A two-helix minibinder against the FAS1 domain of mouse periostin

The starting design was a 70-residue minibinder whose two helices lay against a FAS1 domain of mouse periostin, an extracellular matrix protein. The structures and binding effects described here are a model's predictions, and none was measured.

Target sequence: GTSIQDFLEAEDDLSSFRAAAITSDLLESLGRDGHFTLFAPTNEAFEKLPRGVLERIMGDKVASEALMKYHILNTLQCSEAITGGAVFETMEGNTIEIGCEGDSISINGIKMVNKKDIVTKNGVIHLIDEVL

Starting binder: DEEEKEEELEEFETWAQRKMRRLRKAAKREVKKKKGGGGASEEEVEEAFLRRASSFMRIFRLIYPLLKSA

Folding the sequences together gives this model.
């Protein structure tokens, strides 16, 4: 099967996030056995960042690592598991609040999920249109 | 370039303020929803806002110095 690492390596629309994963040395970690949930910002999501922000993040391992870890949960959370709003600790250590409004998933009360429930062998990927 | 760096920092601050405003609006909606549409106190909204904003503030604090250093 395909891992999260494999998905990130193959998907051109995630090239900015993949670059952050490489800079932070976390890309290979997403290929290990486990139960991960990844909120993966698309390249469109990164384009919404102010000028210079992406370049500065890519040039700094600490910032890249924090960004990557904030988008990852060490638990499996498909859309059906997220009902009524729940708070999860990210790999970074701080929390995010995930909720549902109809068929939409919100993160910290903001609707940003474009495509949900991309199943891989070691987790689930949700594509988001904003960087958390 | 000093002028370009200042513009980048101003854009980052504007973006951050917009993000914080959106998080506060979301917190207010959540507090109102839990109270069945009744009035939300400023204290309840502030608490809900801070819970949602804590992670964003950490990322902001990591990026802000990178934009100031050239």
């Amino acid at each position: 099967g395909t891992s999260i690492q494999d998905f990130l390596e193959a998907e051109d629309d995630l090239s900015s996030f993949r670059a952050a994963a490489i800079t932070s040395d976390l890309l290979e970690s997403l290929g290990r056995d486990g139960h991960f949930t990844l909120f993966a910002p698309t390249n469109e999501a990164f384009e919404k960042l102010p000028r210079g922000v992406l370049e500065r993040i890519m040039g700094d391992k600490v910032a890249s690592e924090a960004l990557m870890k904030y988008h990852i949960l060490n638990t499996l959370q498909c859309s059906e598991a997220i009902t009524g709003g729940a708070v999860f600790e990210t790999m970074e250590g701080n929390t995010i609040e995930i909720g549902c409004e109809g068929d939409s998933i919100s993160i910290n009360g903001i609707k940003m999920v474009n495509k949900k429930d991309i199943v891989t062998k070691n987790g689930v990927i949700h594509l988001i249109d904003e960087v958390l | 370039d000093e002028e370009e760096k200042e513009e980048e920092l101003e854009e980052f601050e504007t973006w951050a303020q917009r993000k914080m405003r959106r998080l506060r609006k979301a917190a207010k909606r959540e507090v109102k929803k839990k109270k069945g549409g009744g009035g939300a106190s400023e204290e309840e909204v502030e608490e809900a806002f801070l819970r949602r904003a804590s992670s964003f503030m950490r990322i902001f604090r990591l990026i802000y110095p990178l934009l100031k250093s050239a």

On helix 1, the binder's F12 and W15 rested on the target's L49, P50 and V53, with nearby glutamates pairing with target R51 and R56. Farther along, the helix passed target G109, I110 and E130. On helix 2, binder R52 and R58 paired with target E97 and E92, while I59, I63, L66 and L67 covered a mostly nonpolar helical patch. A script made each variant by mutating the incumbent, the best design up to that point.

K33E/R58H ranked about level with the start. On helix 1, residue 33 went from having no steady partner to sitting near the like charge of target E101. On helix 2, H58 replaced the arginine's packing and salt bridge at target E92 with a hydrogen bond. Both changes looked costly on paper, yet the pair was tolerated.

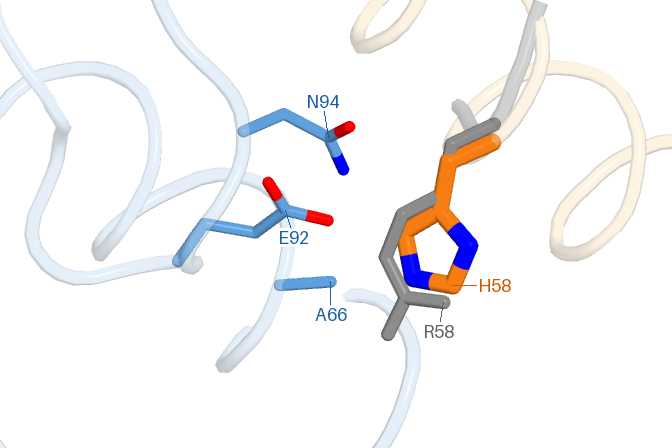
R58H with target A66, E92 and N94, showing the old side chain in gray, the new one in orange and target residues in blue. In every panel, a dashed line is a polar contact in that particular model; only those that persist from model to model count as bonds in the text.

E30K left the modelled interaction essentially unchanged. The helix 1 glutamate had sat close to target E97, and lysine turned that repulsion into a salt bridge. Exposed charge pairs often earn little, because water already solvates both partners well.

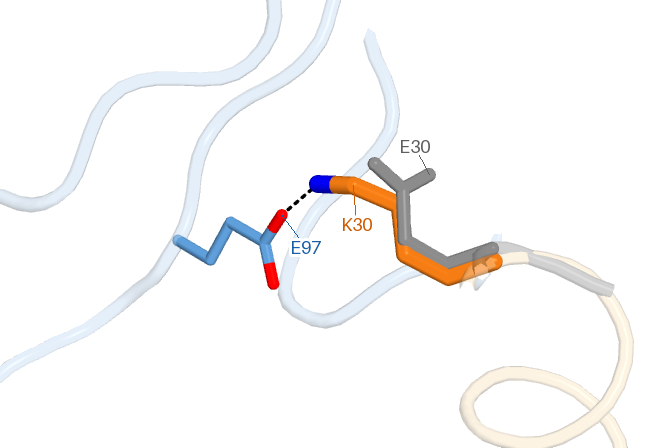
E30K beside target E97.

S69D brought neither a predicted gain nor a loss. The serine, at the end of helix 2, had only grazed target R56, and aspartate found no lasting contact. Binder E8 also stopped packing on target R51, without apparent cost.

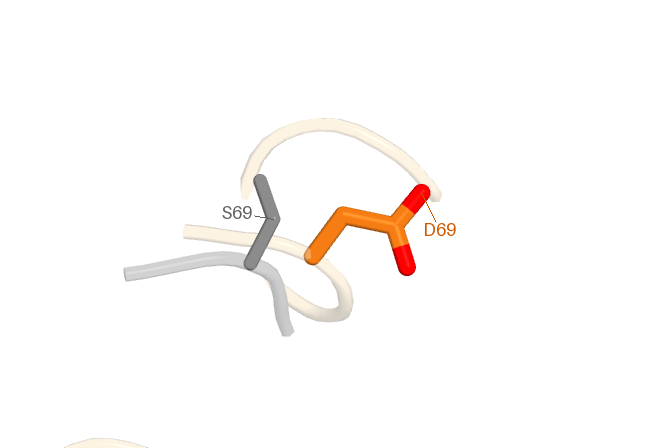
S69D, with no target residue near enough to draw.

The calculation was indifferent to R29Y/R52L. Residue 29 traded a hydrogen bond to the target's G109 backbone for one to E101. L52 gave up the salt bridge to target E97 but packed on E97 and N108, while the binder's own R51 picked up the pairing with E97, perhaps compensating.

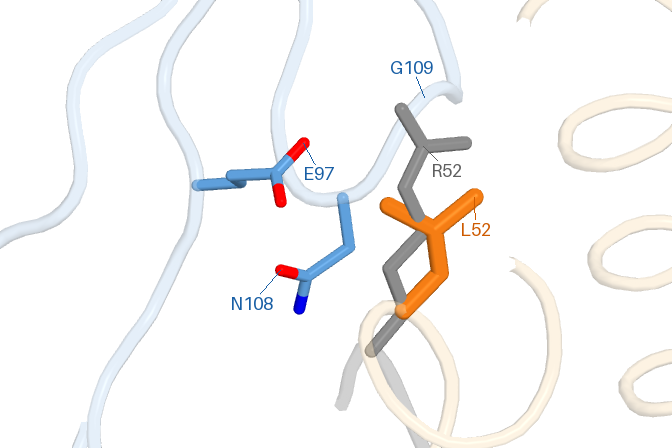
R52L with target E97, N108 and G109.

L23Y/R29N also ranked alongside the start. In mid-helix 1, tyrosine kept the leucine's contact with target I110 and reached N108, while the short N29 lost the bond to the target's G109 backbone. The changes may have cancelled, or both may have mattered little.

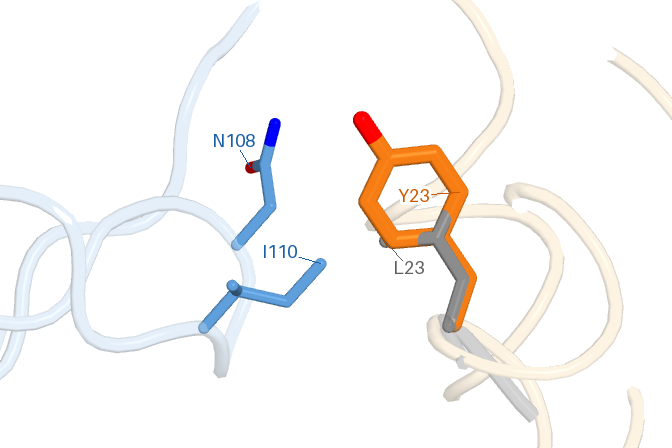
L23Y with target N108 and I110.

E8D/R22Y made no clear difference to the ranking. D8 paired with target R51 instead of R56, and Y22 lay on target G109 and I110 without the arginine's salt bridge to E130. The pose shifted, with binder R18 taking over at E130 and binder E7 and E11 losing their bridges to target R51. The starting design remained the incumbent.

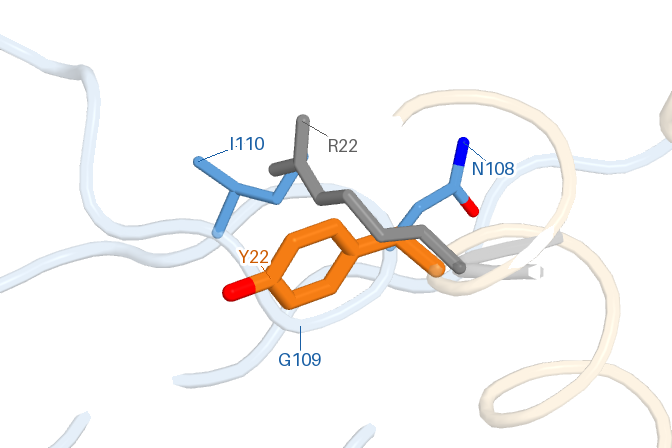
R22Y with target N108, G109 and I110, the old binder overlaid on the new pose.

R52Y/S54A produced a large predicted gain and became the incumbent. On helix 2, Y52 replaced the salt bridge to target E97 with a hydrogen bond and packed against both E97 and N108. A54 settled onto target N94, which serine had hardly reached, and binder K34 gained a salt bridge to E97. Tyrosine offers a broad ring with a polar tip, plausibly a good match for this polar surface, and alanine stabilizes helices better than serine. The mutations came together, so neither can take the credit alone.

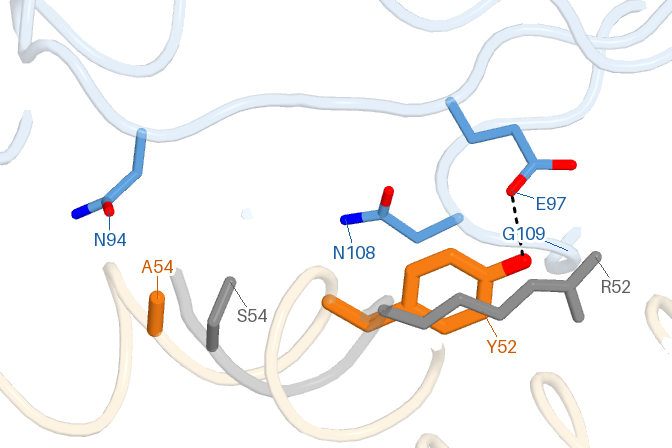
R52Y and S54A with target N94, E97, N108 and G109.

E44D ranked about the same as this new incumbent. Neither acid at this helix 2 position held a contact with the target, and small rearrangements elsewhere had no evident net effect.

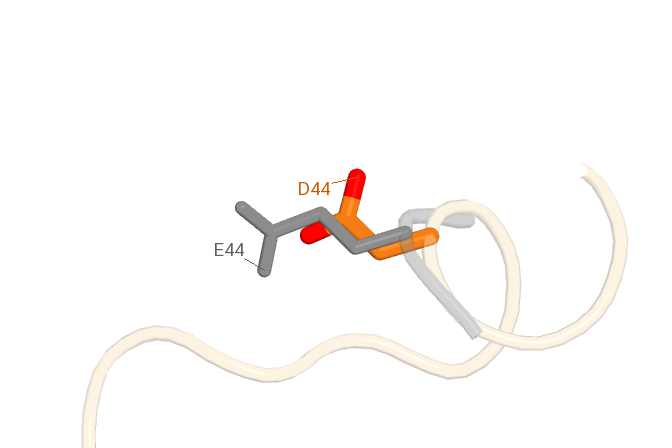
E44D, with no target residue within drawing range.

With E11K/K33H, the modelled interaction got weaker. Binder E11 had paired with target R51, whereas K11 merely brushed P50, and binder E7 lost its bridge to R51 as well. H33 dropped the salt bridge that K33 had been making to target E101 in the incumbent. Losing charge pairs at both ends of helix 1 is a reasonable explanation, though the share of each mutation is unknown.

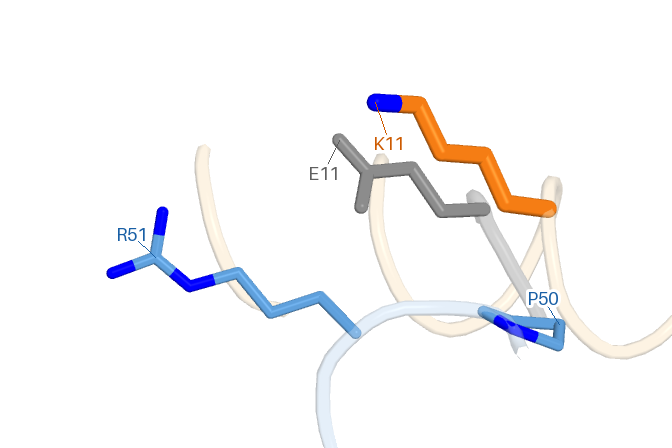
E11K with target P50 and R51.

R22L was neutral in the calculation. Leucine kept the packing on target I110 but could not pair with E130. As with the earlier tyrosine here, the pose shifted and binder R18 stepped in, suggesting that a neighbor could cover for this arginine.

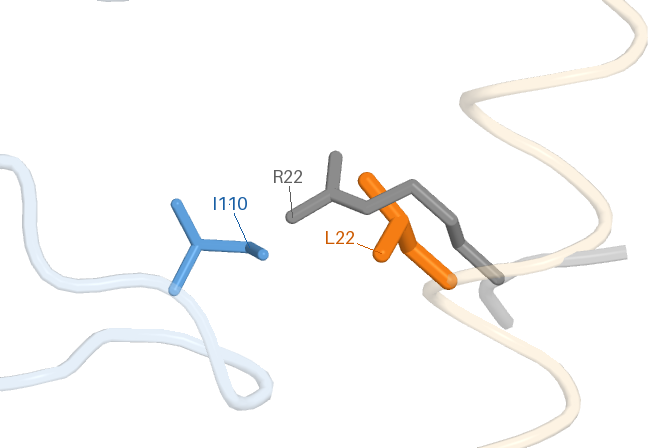
R22L beside target I110, the old binder overlaid on the new pose.

E7D/A54K ranked worse. The shorter D7 fell out of its salt bridge with target R51. K54 still packed on target N94, but binder R58, I59 and I63 lost contacts with target A66, A63 and R56, respectively. The long lysine may have unseated helix 2 a little, or the missing bridge may have been responsible.

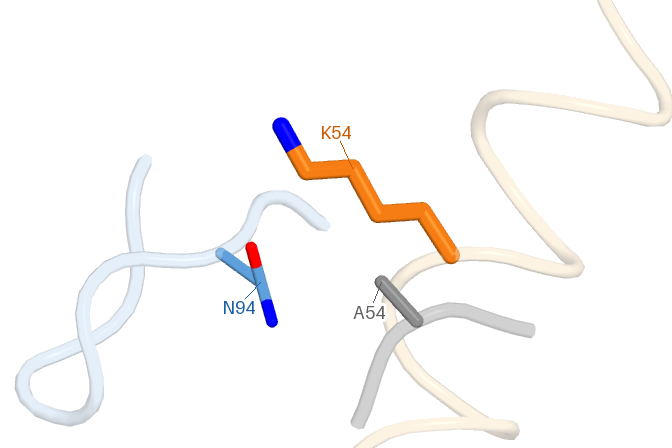
A54K beside target N94.

E30K, tried again on the R52Y/S54A background, gave a predicted loss. Lysine again bridged to target E97, removing the like-charge encounters with E97 and E101. However, the glutamate's packing on target G109 disappeared, binder K34 lost its own bridge to E97, and helix 2 shed contacts with target A63 and A66. K30 may simply have displaced an existing partner of E97. A mutation that was harmless in one background was unfavorable in another.

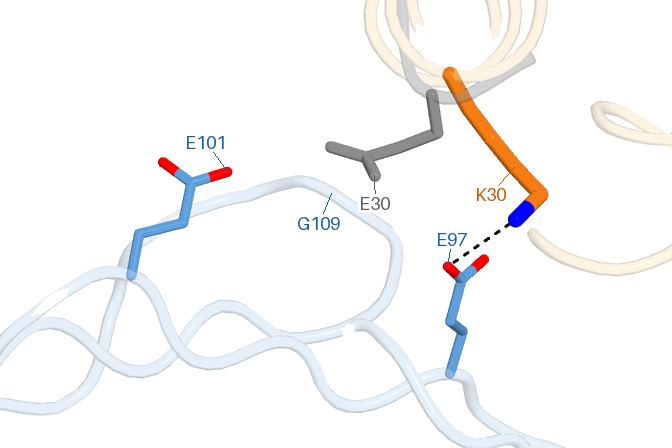
E30K with target E97, E101 and G109.

W15Y was favored by the calculation and was carried forward. The helix 1 tyrosine packed on target L49 and P50, just as tryptophan had. A smaller ring might sit more comfortably on this loop, but the contacts did not explain the gain.

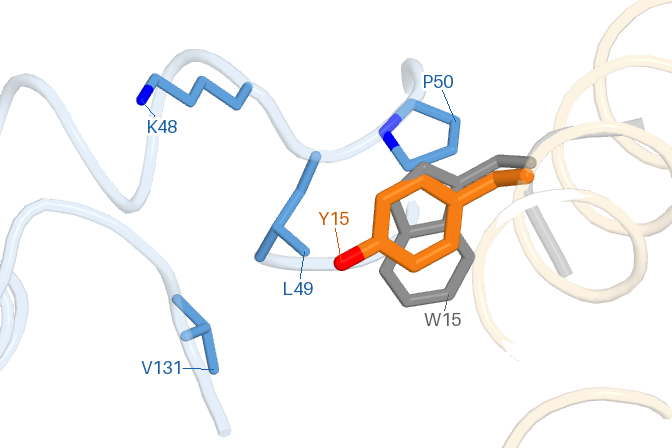
W15Y with target K48, L49, P50 and V131.

A26V made the modelled interaction much weaker. Alanine had rested on target G109, whereas valine met E97 and N108 instead, and binder R29 and E30 both lost their hold on G109. Glycine lets a helix approach very closely, and a branched side chain probably spoiled that fit. New contacts from binder K19, L23 and R29 did not make up for it.

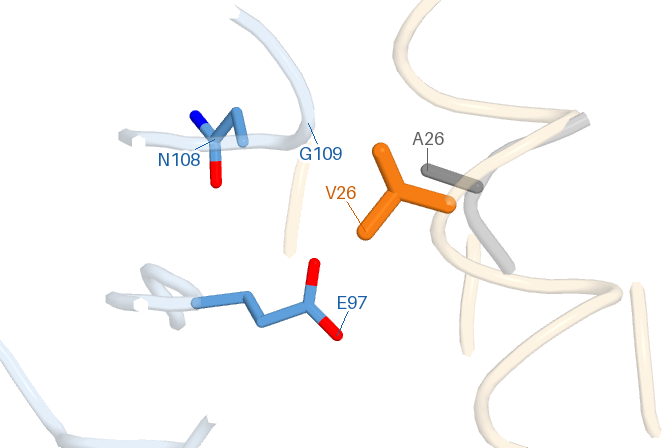
A26V with target E97, N108 and G109, the old binder overlaid on the new pose.

E30K/I63V ranked far below the incumbent. K30 once more gained target E97 while losing G109, and binder K34 and R51 both lost their bridges to E97. On helix 2, the smaller V63 kept target I57 but no longer reached R56. Thinner packing there may have deepened the loss seen with E30K alone, although I63V was never tested by itself.

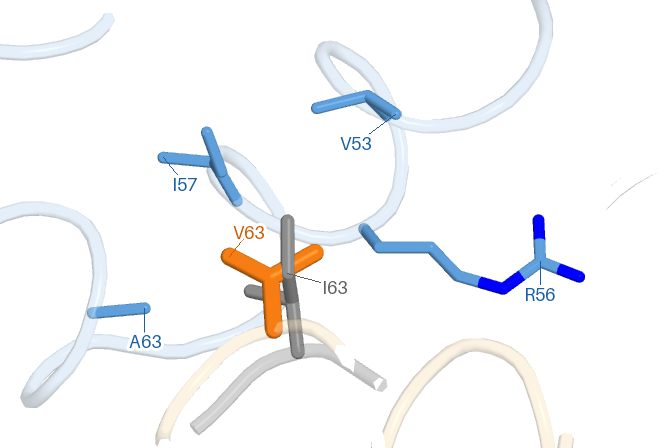
I63V with target V53, R56, I57 and A63.

E8R/S55G gave a predicted gain and took over as the incumbent. R8 packed on target R51, which the glutamate had by then only skimmed, despite lying near the like charge of target R56. G55 made only faint contact with target Y70 and N94, where serine had packed on Y70. Meanwhile binder I59 gained target Y70, binder L67 gained target V53, and Y52 formed a backbone hydrogen bond with target N108. Removing the serine side chain may have let helix 2 settle closer, but R8 could equally have contributed.

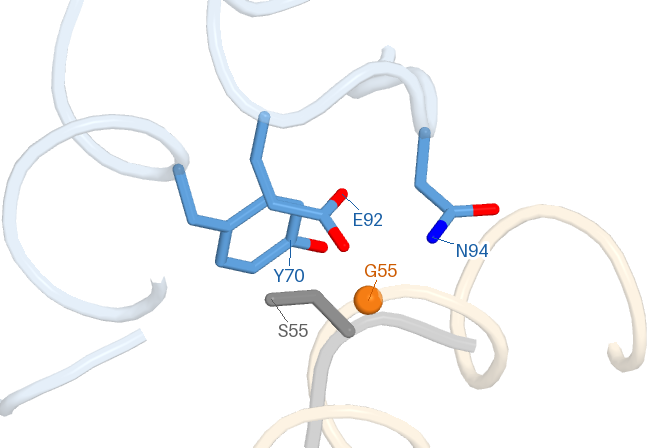
S55G with target Y70, E92 and N94.

R29S left the ranking about where it was and was not kept. Serine lost the arginine's hydrogen bond to the target's G109 backbone and made no steady contact. Together with the tyrosine and asparagine variants, this suggested that the bond was dispensable.

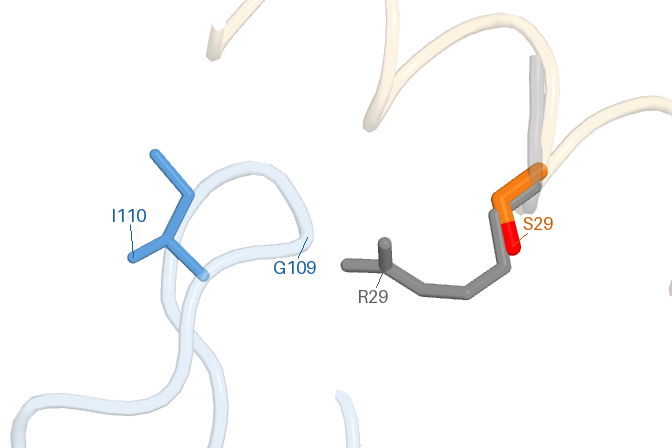
R29S with target G109 and I110.

The best design overall carried E8R/W15Y/R52Y/S54A/S55G. It ranked far better than the start, and its interface was predicted with confidence.

Final binder: DEEEKEERLEEFETYAQRKMRRLRKAAKREVKKKKGGGGASEEEVEEAFLRYAAGFMRIFRLIYPLLKSA

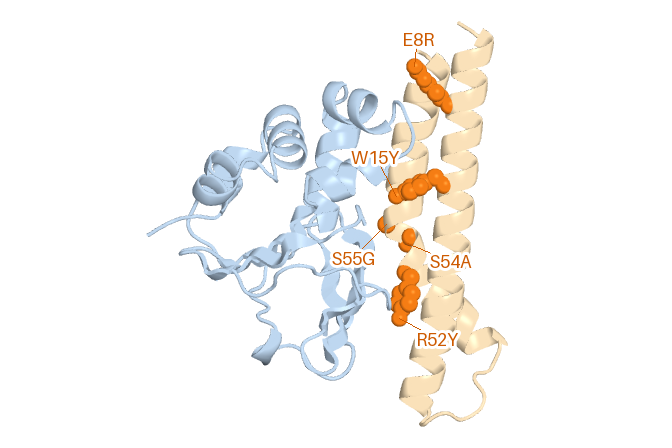
The final complex, with the target in pale blue, the binder in pale orange and the side chains that differ from the start as orange spheres.

Against this target, the predictions favor a close fit with well-chosen side-chain sizes. On helix 1, they favor tyrosine over tryptophan at binder position 15, beside F12 on the target's L49, P50 and V53, and a small alanine at 26 over target G109. On helix 2, they favor Y52 against target E97 and N108 together with A54 at N94, and G55 near target Y70 in combination with R8 on helix 1. The binder's hydrophobic I59, L62, I63, L66 and L67 cover the target's helical patch in the final model, though most were never varied.

The predictions also favor keeping binder glutamates 7 and 11 facing target R51 and lysine 33 facing E101, on the evidence of paired mutations. Binder positions 22, 29, 44 and 69 appear forgiving. The changes to avoid are valine at 26, lysine at 30 once target E97 has other partners and, less certainly, a long side chain at 54 or a smaller one at 63. A new salt bridge was no guarantee of a predicted gain, particularly when it came at the expense of existing packing.